Substitutions in an antibody Fv modelled against AcpK

The target was the bacterial polyketide biosynthesis acyl-carrier protein AcpK.

Target sequence: MKREEILPLIHEAIVEVLPELDGHDFQETDSLDALGANSMDRAEIVMIVLEAMNLEIPLVDTFGPQNLGELARHLADKTAVAR

Starting Fv, numbered sequentially along each chain: VH: EVQLVQSGAEVKKPGESLKISCKGSGYTSKYVLIGWVRQMPGKGLEWMGIIEPEDSLIRYSPSFQGQVTISADKSISTAYLQWSSLKASDTAMYYCARREIKLGALAFWGQGTLVTVSS VL: DIVMTQSPDSLAVSLGERATINCKSSQSLKLRLNGKNRLAWYQQKPGQPPKLLIYWASTRASGVPDRFSGSGSGTDFTLTISSLQAEDVAVYYCQQGRFLPYTFGQGTKVEIK

This is the structural model for those sequences.
């Protein structure tokens, strides 16, 4: 699954957890913290994205990215595994 | 083979404090989500709150916010439910349960801790 | 809070017959992103902790007999026991897992007629 396909999933998951952001113009440089997500919100957002991608990885393996663009690239790299 | 073992039954008087425990086996230091569920005598299940012990992230049901304290000690894979001053209405069975991320549900349950509060 | 309403509150079913339990949520449990419903069913036998039966509305948990099935989407869900066995005497609960707090239905008691 490519990074460009994952970004819309991330945006939709954010709106599912933080509905006040419906219609927000998300930038790749946005961080979940700056958008108002606490740590539990972030875990829920990422979990929803992983489910939509049918990607079975531990949630801890999704940490590290500092913004939405990095998160999308990180998750895209995880889908490149042949197993 | 996740198992949750809760502390034993308690008989208390109103106004006393209490801390009950939920010890996991097979806990990793990763994304363990432990929820607490109350069942009053003859009644249904009530979701109280959830903790991620690794980061000490806690969310309470509004009905229980300020009524109990959820905590954890990740070094011994144990979650806690605590009252500073018990009421007779706190008489209930209390379950801990592990939420599985992939299932979005409470997949593993402790055996329950019966708390009886009477004068 | 999302209100979960089960019907009926209790039912009696003859051995080998079908039992049907309904669960209605006050808001949609369907994730827009993947179309999956964050709805679970639990069985609680007398004197025992609850046991997960169904997650994502229709997926059976490991070790759950295939006479148990879940269906529905959005706000309306059904648990079906296709051929009731004696060991199925229990209280059944639905629970939504979409929005904190993750509320339960009030429960449905199933008995042998």

All structures and binding changes were computed predictions, and none was checked by measurement.

The heavy-chain Leu57 to Val mutant was predicted to be a much stronger binder than the starting design. Leucine at this CDR-H2 position had packed against target Ser39 and Met40, while valine lay against Asn38 and Met40. The shorter, branched side chain may have let the loop settle more comfortably beside the methionine, although so small a shift in contacts did not explain the size of the gain. This mutant became the reference.

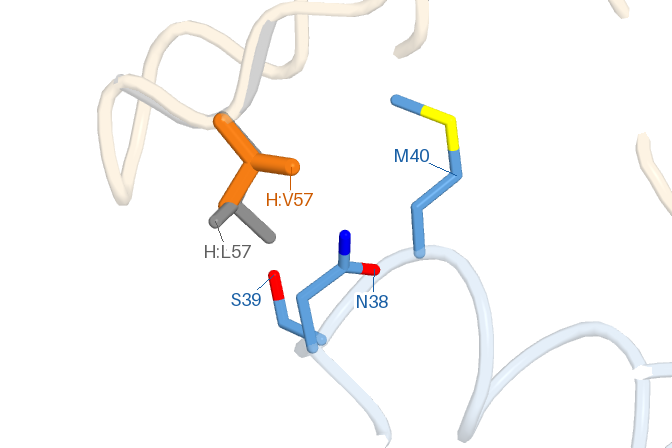
Heavy-chain Leu57 to Val beside target Asn38, Ser39 and Met40, with the old binder laid onto the new pose, the old side chain gray, the new one orange and target residues blue. Dashes in these pictures mark polar contacts in a single prediction; some don't hold up in repeat predictions, and the text doesn't count them.

With heavy-chain Arg99 to Tyr, predicted binding suffered relative to the reference. The CDR-H3 arginine had formed a salt bridge with Glu44, on a target helix. Tyrosine still reached that carboxylate with a hydrogen bond, but a neutral hydroxyl was probably a poor replacement for a positive charge. Arg99 was kept.

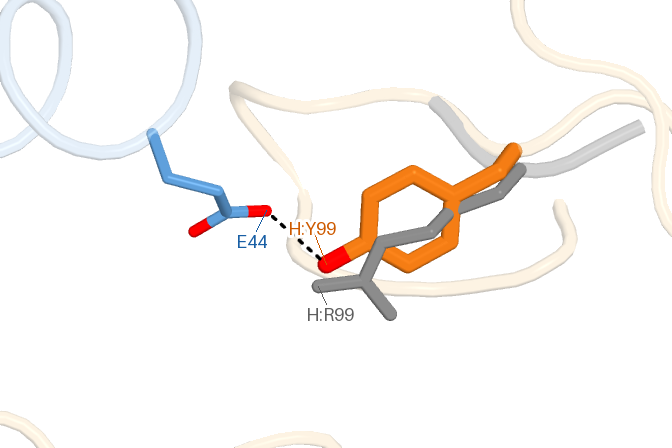
Heavy-chain Arg99 to Tyr, shown with target Glu44.

Modelled binding also deteriorated after heavy-chain Arg99 to Phe. The salt bridge to target Glu44 gave way to no persistent contact at all, and heavy-chain Tyr31 lost its hydrogen bond to target Arg42. Both aromatic replacements had removed the charge, which suggested that charge was what this position supplied. The reference was unchanged.

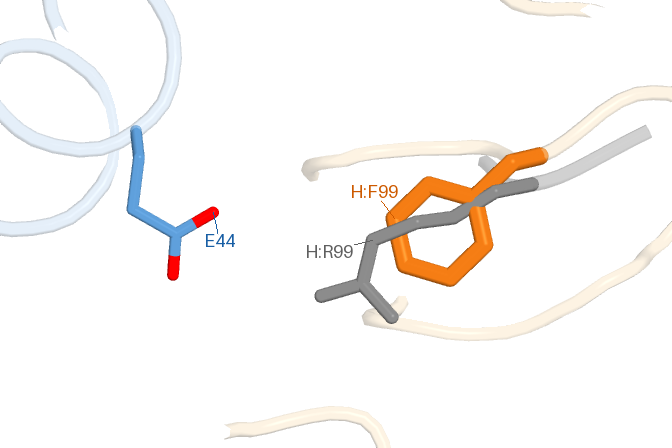
Heavy-chain Arg99 to Phe, shown with target Glu44.

For the mutant carrying heavy-chain Ile101 to Leu, computed association was on par with the reference. Isoleucine in CDR-H3 had packed against target Ala43, Glu44, Met47 and Leu59. Leucine retained only Met47, while light-chain Asn34 gained contact with target Ala52. A hydrophobic side chain of the same size on Met47 was apparently sufficient, but it offered no advantage and Ile101 stayed.

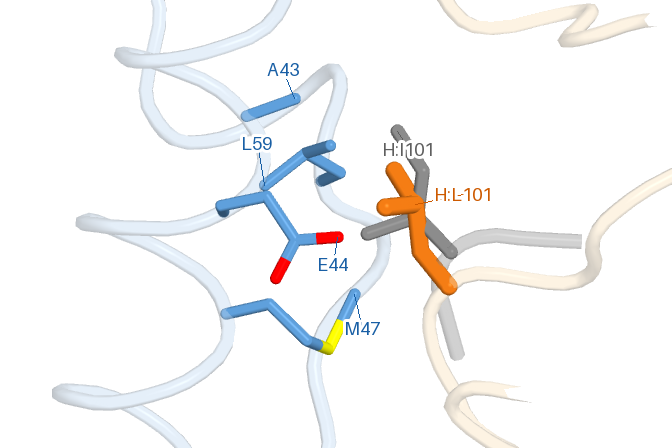
Heavy-chain Ile101 to Leu among target Ala43, Glu44, Met47 and Leu59.

The light-chain Tyr102 to Arg mutant was predicted to be a far weaker binder than the reference. The CDR-L3 tyrosine had only grazed target Glu44, and with arginine the complex could not be placed reliably, so contacts gave no explanation. This part of CDR-L3 commonly packs against the heavy chain, and the ring may have supported the shape of the binding site. The substitution was dropped.

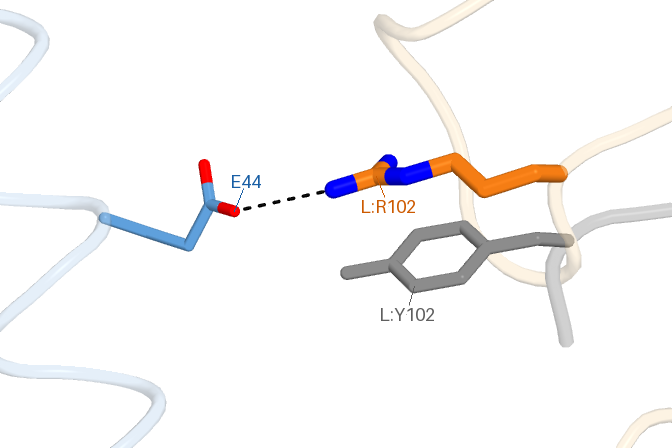
Light-chain Tyr102 to Arg, shown with target Glu44.

On changing light-chain Phe99 to Tyr, predicted binding was essentially unaffected. Either ring at this CDR-L3 position only brushed target Glu16, so the added hydroxyl seemed to find no useful partner. Heavy-chain Asp55 gained packing against target Ser39 without evident benefit, and the substitution was not kept.

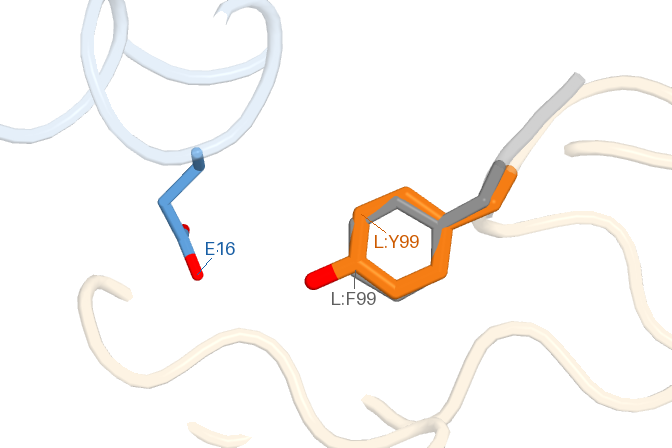
Light-chain Phe99 to Tyr, shown with target Glu16.

Computed binding deteriorated after heavy-chain Arg59 to Tyr. The CDR-H2 arginine had made a salt bridge with target Asp41, whereas tyrosine made only glancing contact with Met40. The hydrogen bond from heavy-chain Tyr31 to target Arg42 also disappeared. The ring probably gave too little packing to repay the lost charge pair, and Arg59 was retained.

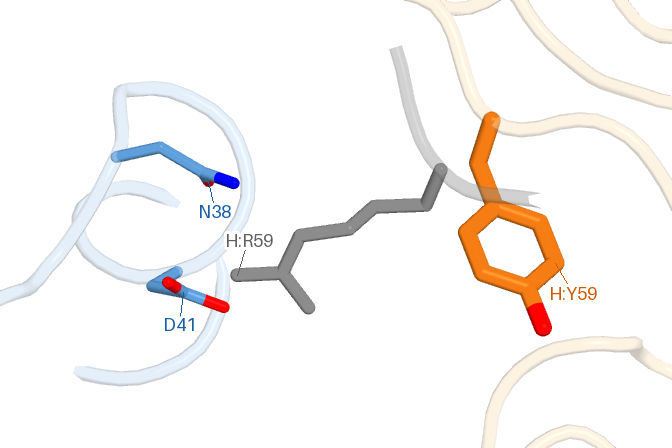
Heavy-chain Arg59 to Tyr near target Asn38 and Asp41.

For light-chain Phe99 to Arg, modelled association was favored over the reference. Where phenylalanine had scarcely reached target Glu16, arginine formed a salt bridge with its side chain and a hydrogen bond to its backbone. Elsewhere in the light chain, Arg38 gained a salt bridge with target Glu51, and Arg32 lost its backbone hydrogen bond to Glu16. A long, positive hydrogen-bond donor appeared to suit this acidic spot better than either ring had. This mutant became the reference.

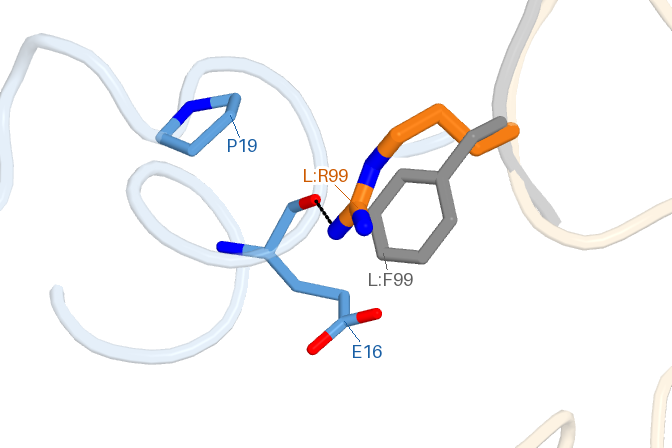
Light-chain Phe99 to Arg beside target Glu16 and Pro19.

The light-chain Asn34 to Leu mutant was predicted to be a stronger binder than that reference. The CDR-L1 asparagine had hydrogen-bonded to and rested on target Glu51. Leucine gave up the bond but packed across Ile48, Glu51 and Ala52, and covering this partly nonpolar helix face was the likely benefit. Other contacts shifted too. In the heavy chain, Glu52 gained packing on target Met40, Ile101 on Glu44, and Lys102 bonded to the Ile57 backbone. In the light chain, Arg32 and Arg38 lost salt bridges to target Glu12 and Glu51, respectively, and Leu33 left Leu9. Leu34 was carried forward in the new reference.

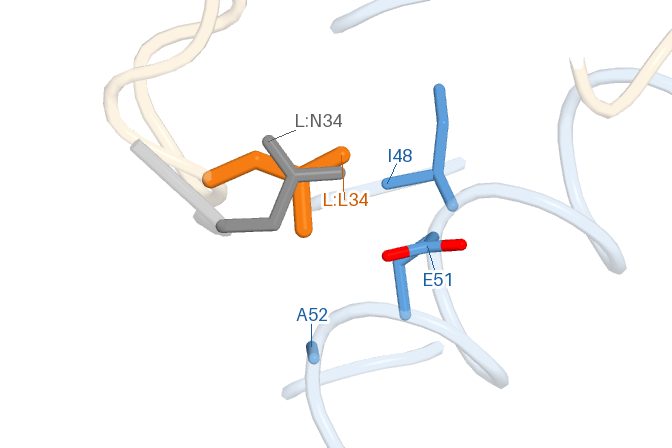
Light-chain Asn34 to Leu against target Ile48, Glu51 and Ala52.

With light-chain Leu33 to Met, expected binding was little changed. Leucine in CDR-L1 had lain against target Glu12, Ala13, Ile48 and Ala52. Methionine traded Ala52 for Leu9 and kept the rest, while heavy-chain Glu52 lost its packing on target Met40. This helical surface seemed to accept either hydrophobic side chain, and Leu33 stayed.

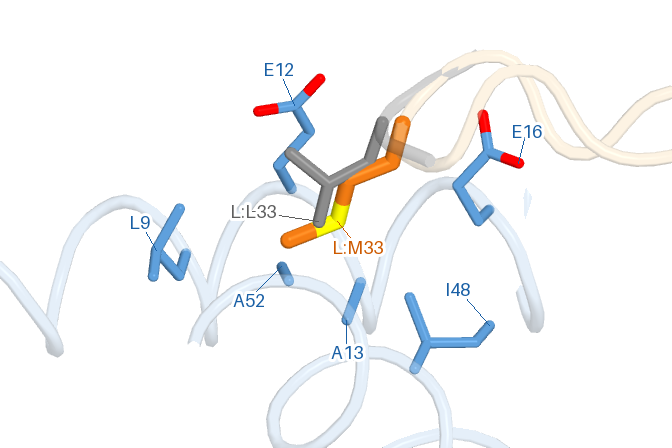
Light-chain Leu33 to Met among target Leu9, Glu12, Ala13, Glu16, Ile48 and Ala52.

Predicted binding remained comparable after heavy-chain Tyr31 to Val. The CDR-H1 tyrosine had hydrogen-bonded to target Arg42 and packed on Ala43 and Leu59. Valine kept only Leu59, and neighboring heavy-chain Lys30 picked up target Val60. The Arg42 bond therefore looked dispensable, or at least replaceable by nearby packing. The reference kept Tyr31.

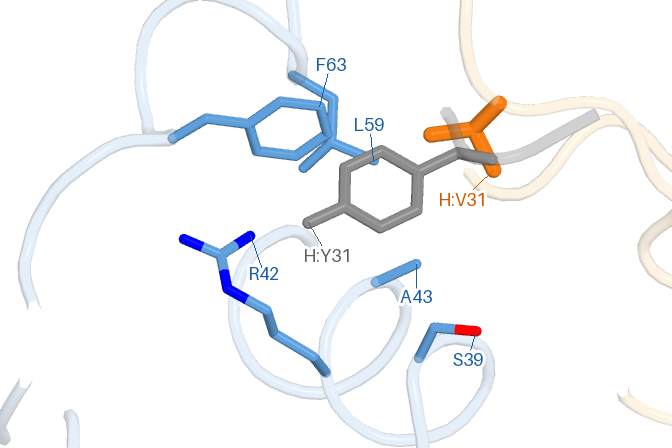
Heavy-chain Tyr31 to Val near target Ser39, Arg42, Ala43, Leu59 and Phe63.

For the mutant carrying light-chain Arg32 to Gln, computed association was level with the reference. Both residues at this CDR-L1 position bonded to target Glu16 through their own backbone, which probably explained why removing the side-chain charge mattered so little. The substitution was not adopted.

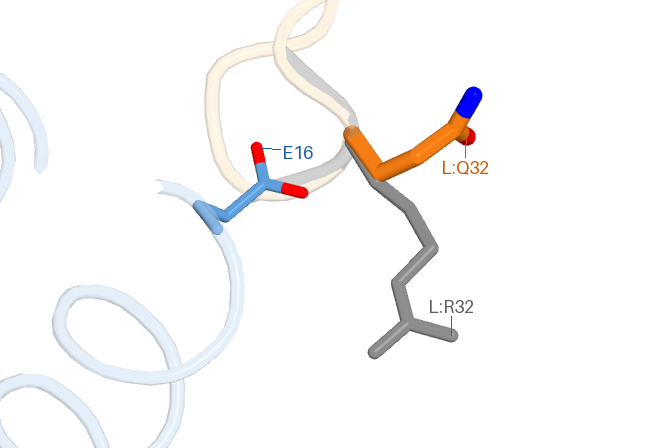
Light-chain Arg32 to Gln, shown with target Glu16.

The light-chain Leu34 to Arg mutant was predicted to be a weaker binder than the reference. Arginine still packed on target Glu51 and Ala52 and bonded to the Glu51 backbone, but it lost Ile48. In the heavy chain, Glu52 lost target Met40, Ile101 lost Leu59, and Lys102 lost the Ile57 backbone. Regained salt bridges, from heavy-chain Arg59 to target Asp41 and light-chain Arg99 to Glu16, did not compensate, nor did the return of light-chain Leu33 to target Leu9. Asparagine and arginine had both missed Ile48, suggesting that nonpolar contact there was leucine's advantage. Leu34 was kept.

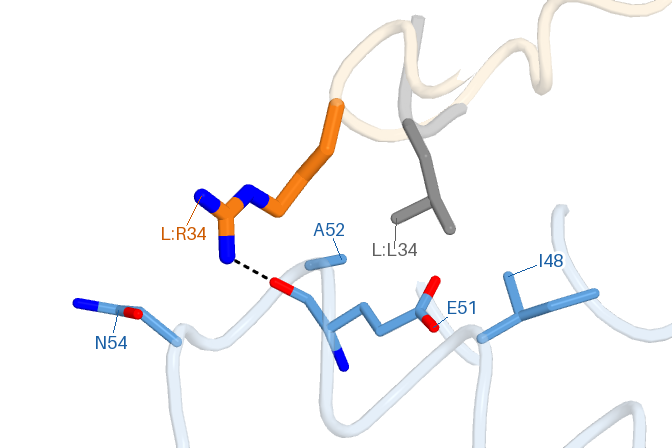
Light-chain Leu34 to Arg near target Ile48, Glu51, Ala52 and Asn54.

With heavy-chain Ile101 to Gly, modelled binding suffered. Glycine held none of isoleucine's contacts with target Ala43, Glu44, Met47 and Leu59. Heavy-chain Tyr31 shifted from target Arg42 and Ala43 to Phe63, heavy-chain Glu52 left Met40, and light-chain Leu33 gained a backbone bond to Glu16. Since leucine had been tolerated, the position seemed to need hydrophobic bulk, though glycine may also have loosened the loop. Ile101 was retained.

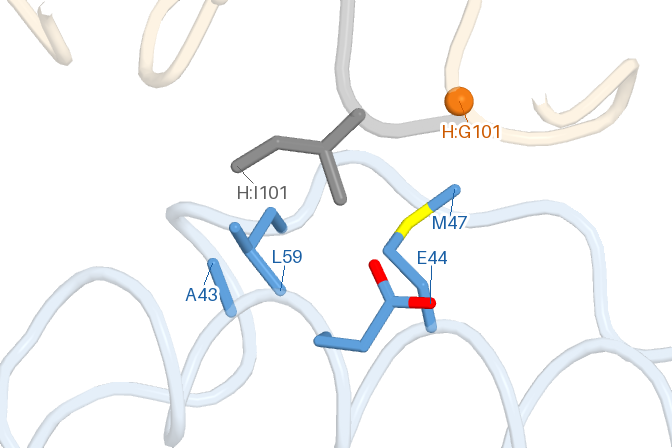
Heavy-chain Ile101 to Gly among target Ala43, Glu44, Met47 and Leu59.

Predicted binding deteriorated after heavy-chain Ile50 to Gly. The CDR-H2 isoleucine had packed on target Met40. Glycine made no lasting contact, and heavy-chain Val57 lost the methionine as well. Heavy-chain Glu52 and Asp55 gained bonds to the target backbone at Met40 and Ser39, respectively, while heavy-chain Tyr31 exchanged target Arg42 for Phe63 and heavy-chain Lys102 lost the Ile57 backbone. The new polar contacts apparently could not replace a hydrophobic wall around Met40, and the reference stood.

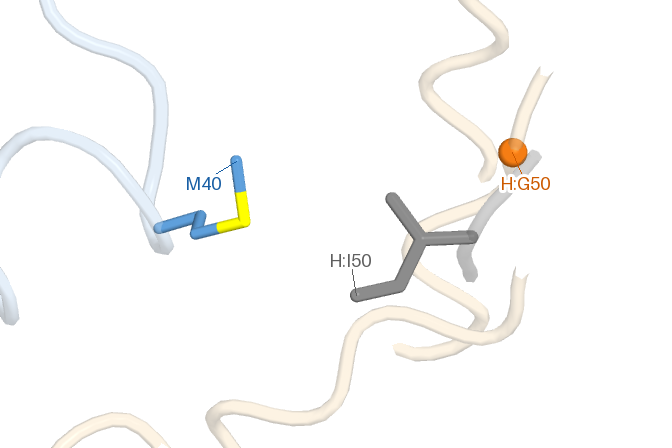
Heavy-chain Ile50 to Gly, shown with target Met40.

The best design overall combined heavy-chain Leu57 to Val with light-chain Phe99 to Arg and Asn34 to Leu. It was predicted to bind far better than the starting Fv, with moderate confidence in the modelled interface.

Final sequence: VH: EVQLVQSGAEVKKPGESLKISCKGSGYTSKYVLIGWVRQMPGKGLEWMGIIEPEDSVIRYSPSFQGQVTISADKSISTAYLQWSSLKASDTAMYYCARREIKLGALAFWGQGTLVTVSS VL: DIVMTQSPDSLAVSLGERATINCKSSQSLKLRLLGKNRLAWYQQKPGQPPKLLIYWASTRASGVPDRFSGSGSGTDFTLTISSLQAEDVAVYYCQQGRRLPYTFGQGTKVEIK

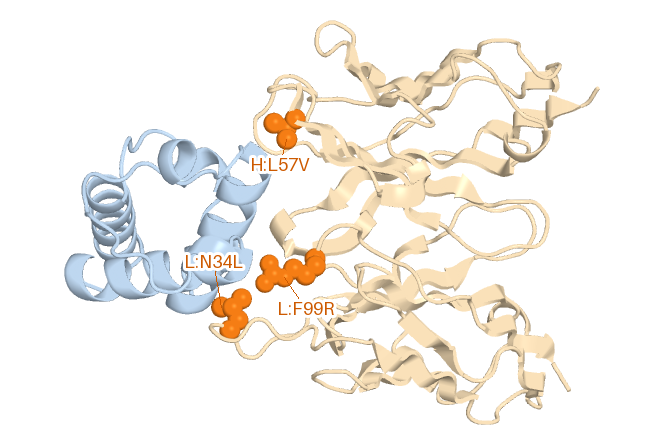
The whole final complex, with the target pale blue, the binder pale orange and side chains that differ from the start as orange spheres.

Taken together, the predictions favored hydrophobic side chains on the exposed nonpolar parts of the AcpK helices. Heavy-chain Ile50 and the compact Val57 flanked target Met40, and isoleucine or leucine at heavy-chain 101 covered Met47. Leucine at light-chain 34 and leucine or methionine at light-chain 33 covered the surface around Ile48.

They also favored arginine at particular acidic sites: heavy-chain 99 facing target Glu44, light-chain 99 near Glu16, and heavy-chain 59 near Asp41. The salt bridges of the latter two came and went between models, and in the final one light-chain Arg99 bonded to the Glu16 backbone and packed on Pro19. Heavy-chain 31 and light-chain 32 tolerated the replacements tried.

The predictions disfavored glycine at heavy-chain 50 or 101, aromatic replacements for heavy-chain Arg59 or Arg99, and arginine in place of light-chain Leu34 or Tyr102. A nearby target glutamate was not enough to make a positive charge useful.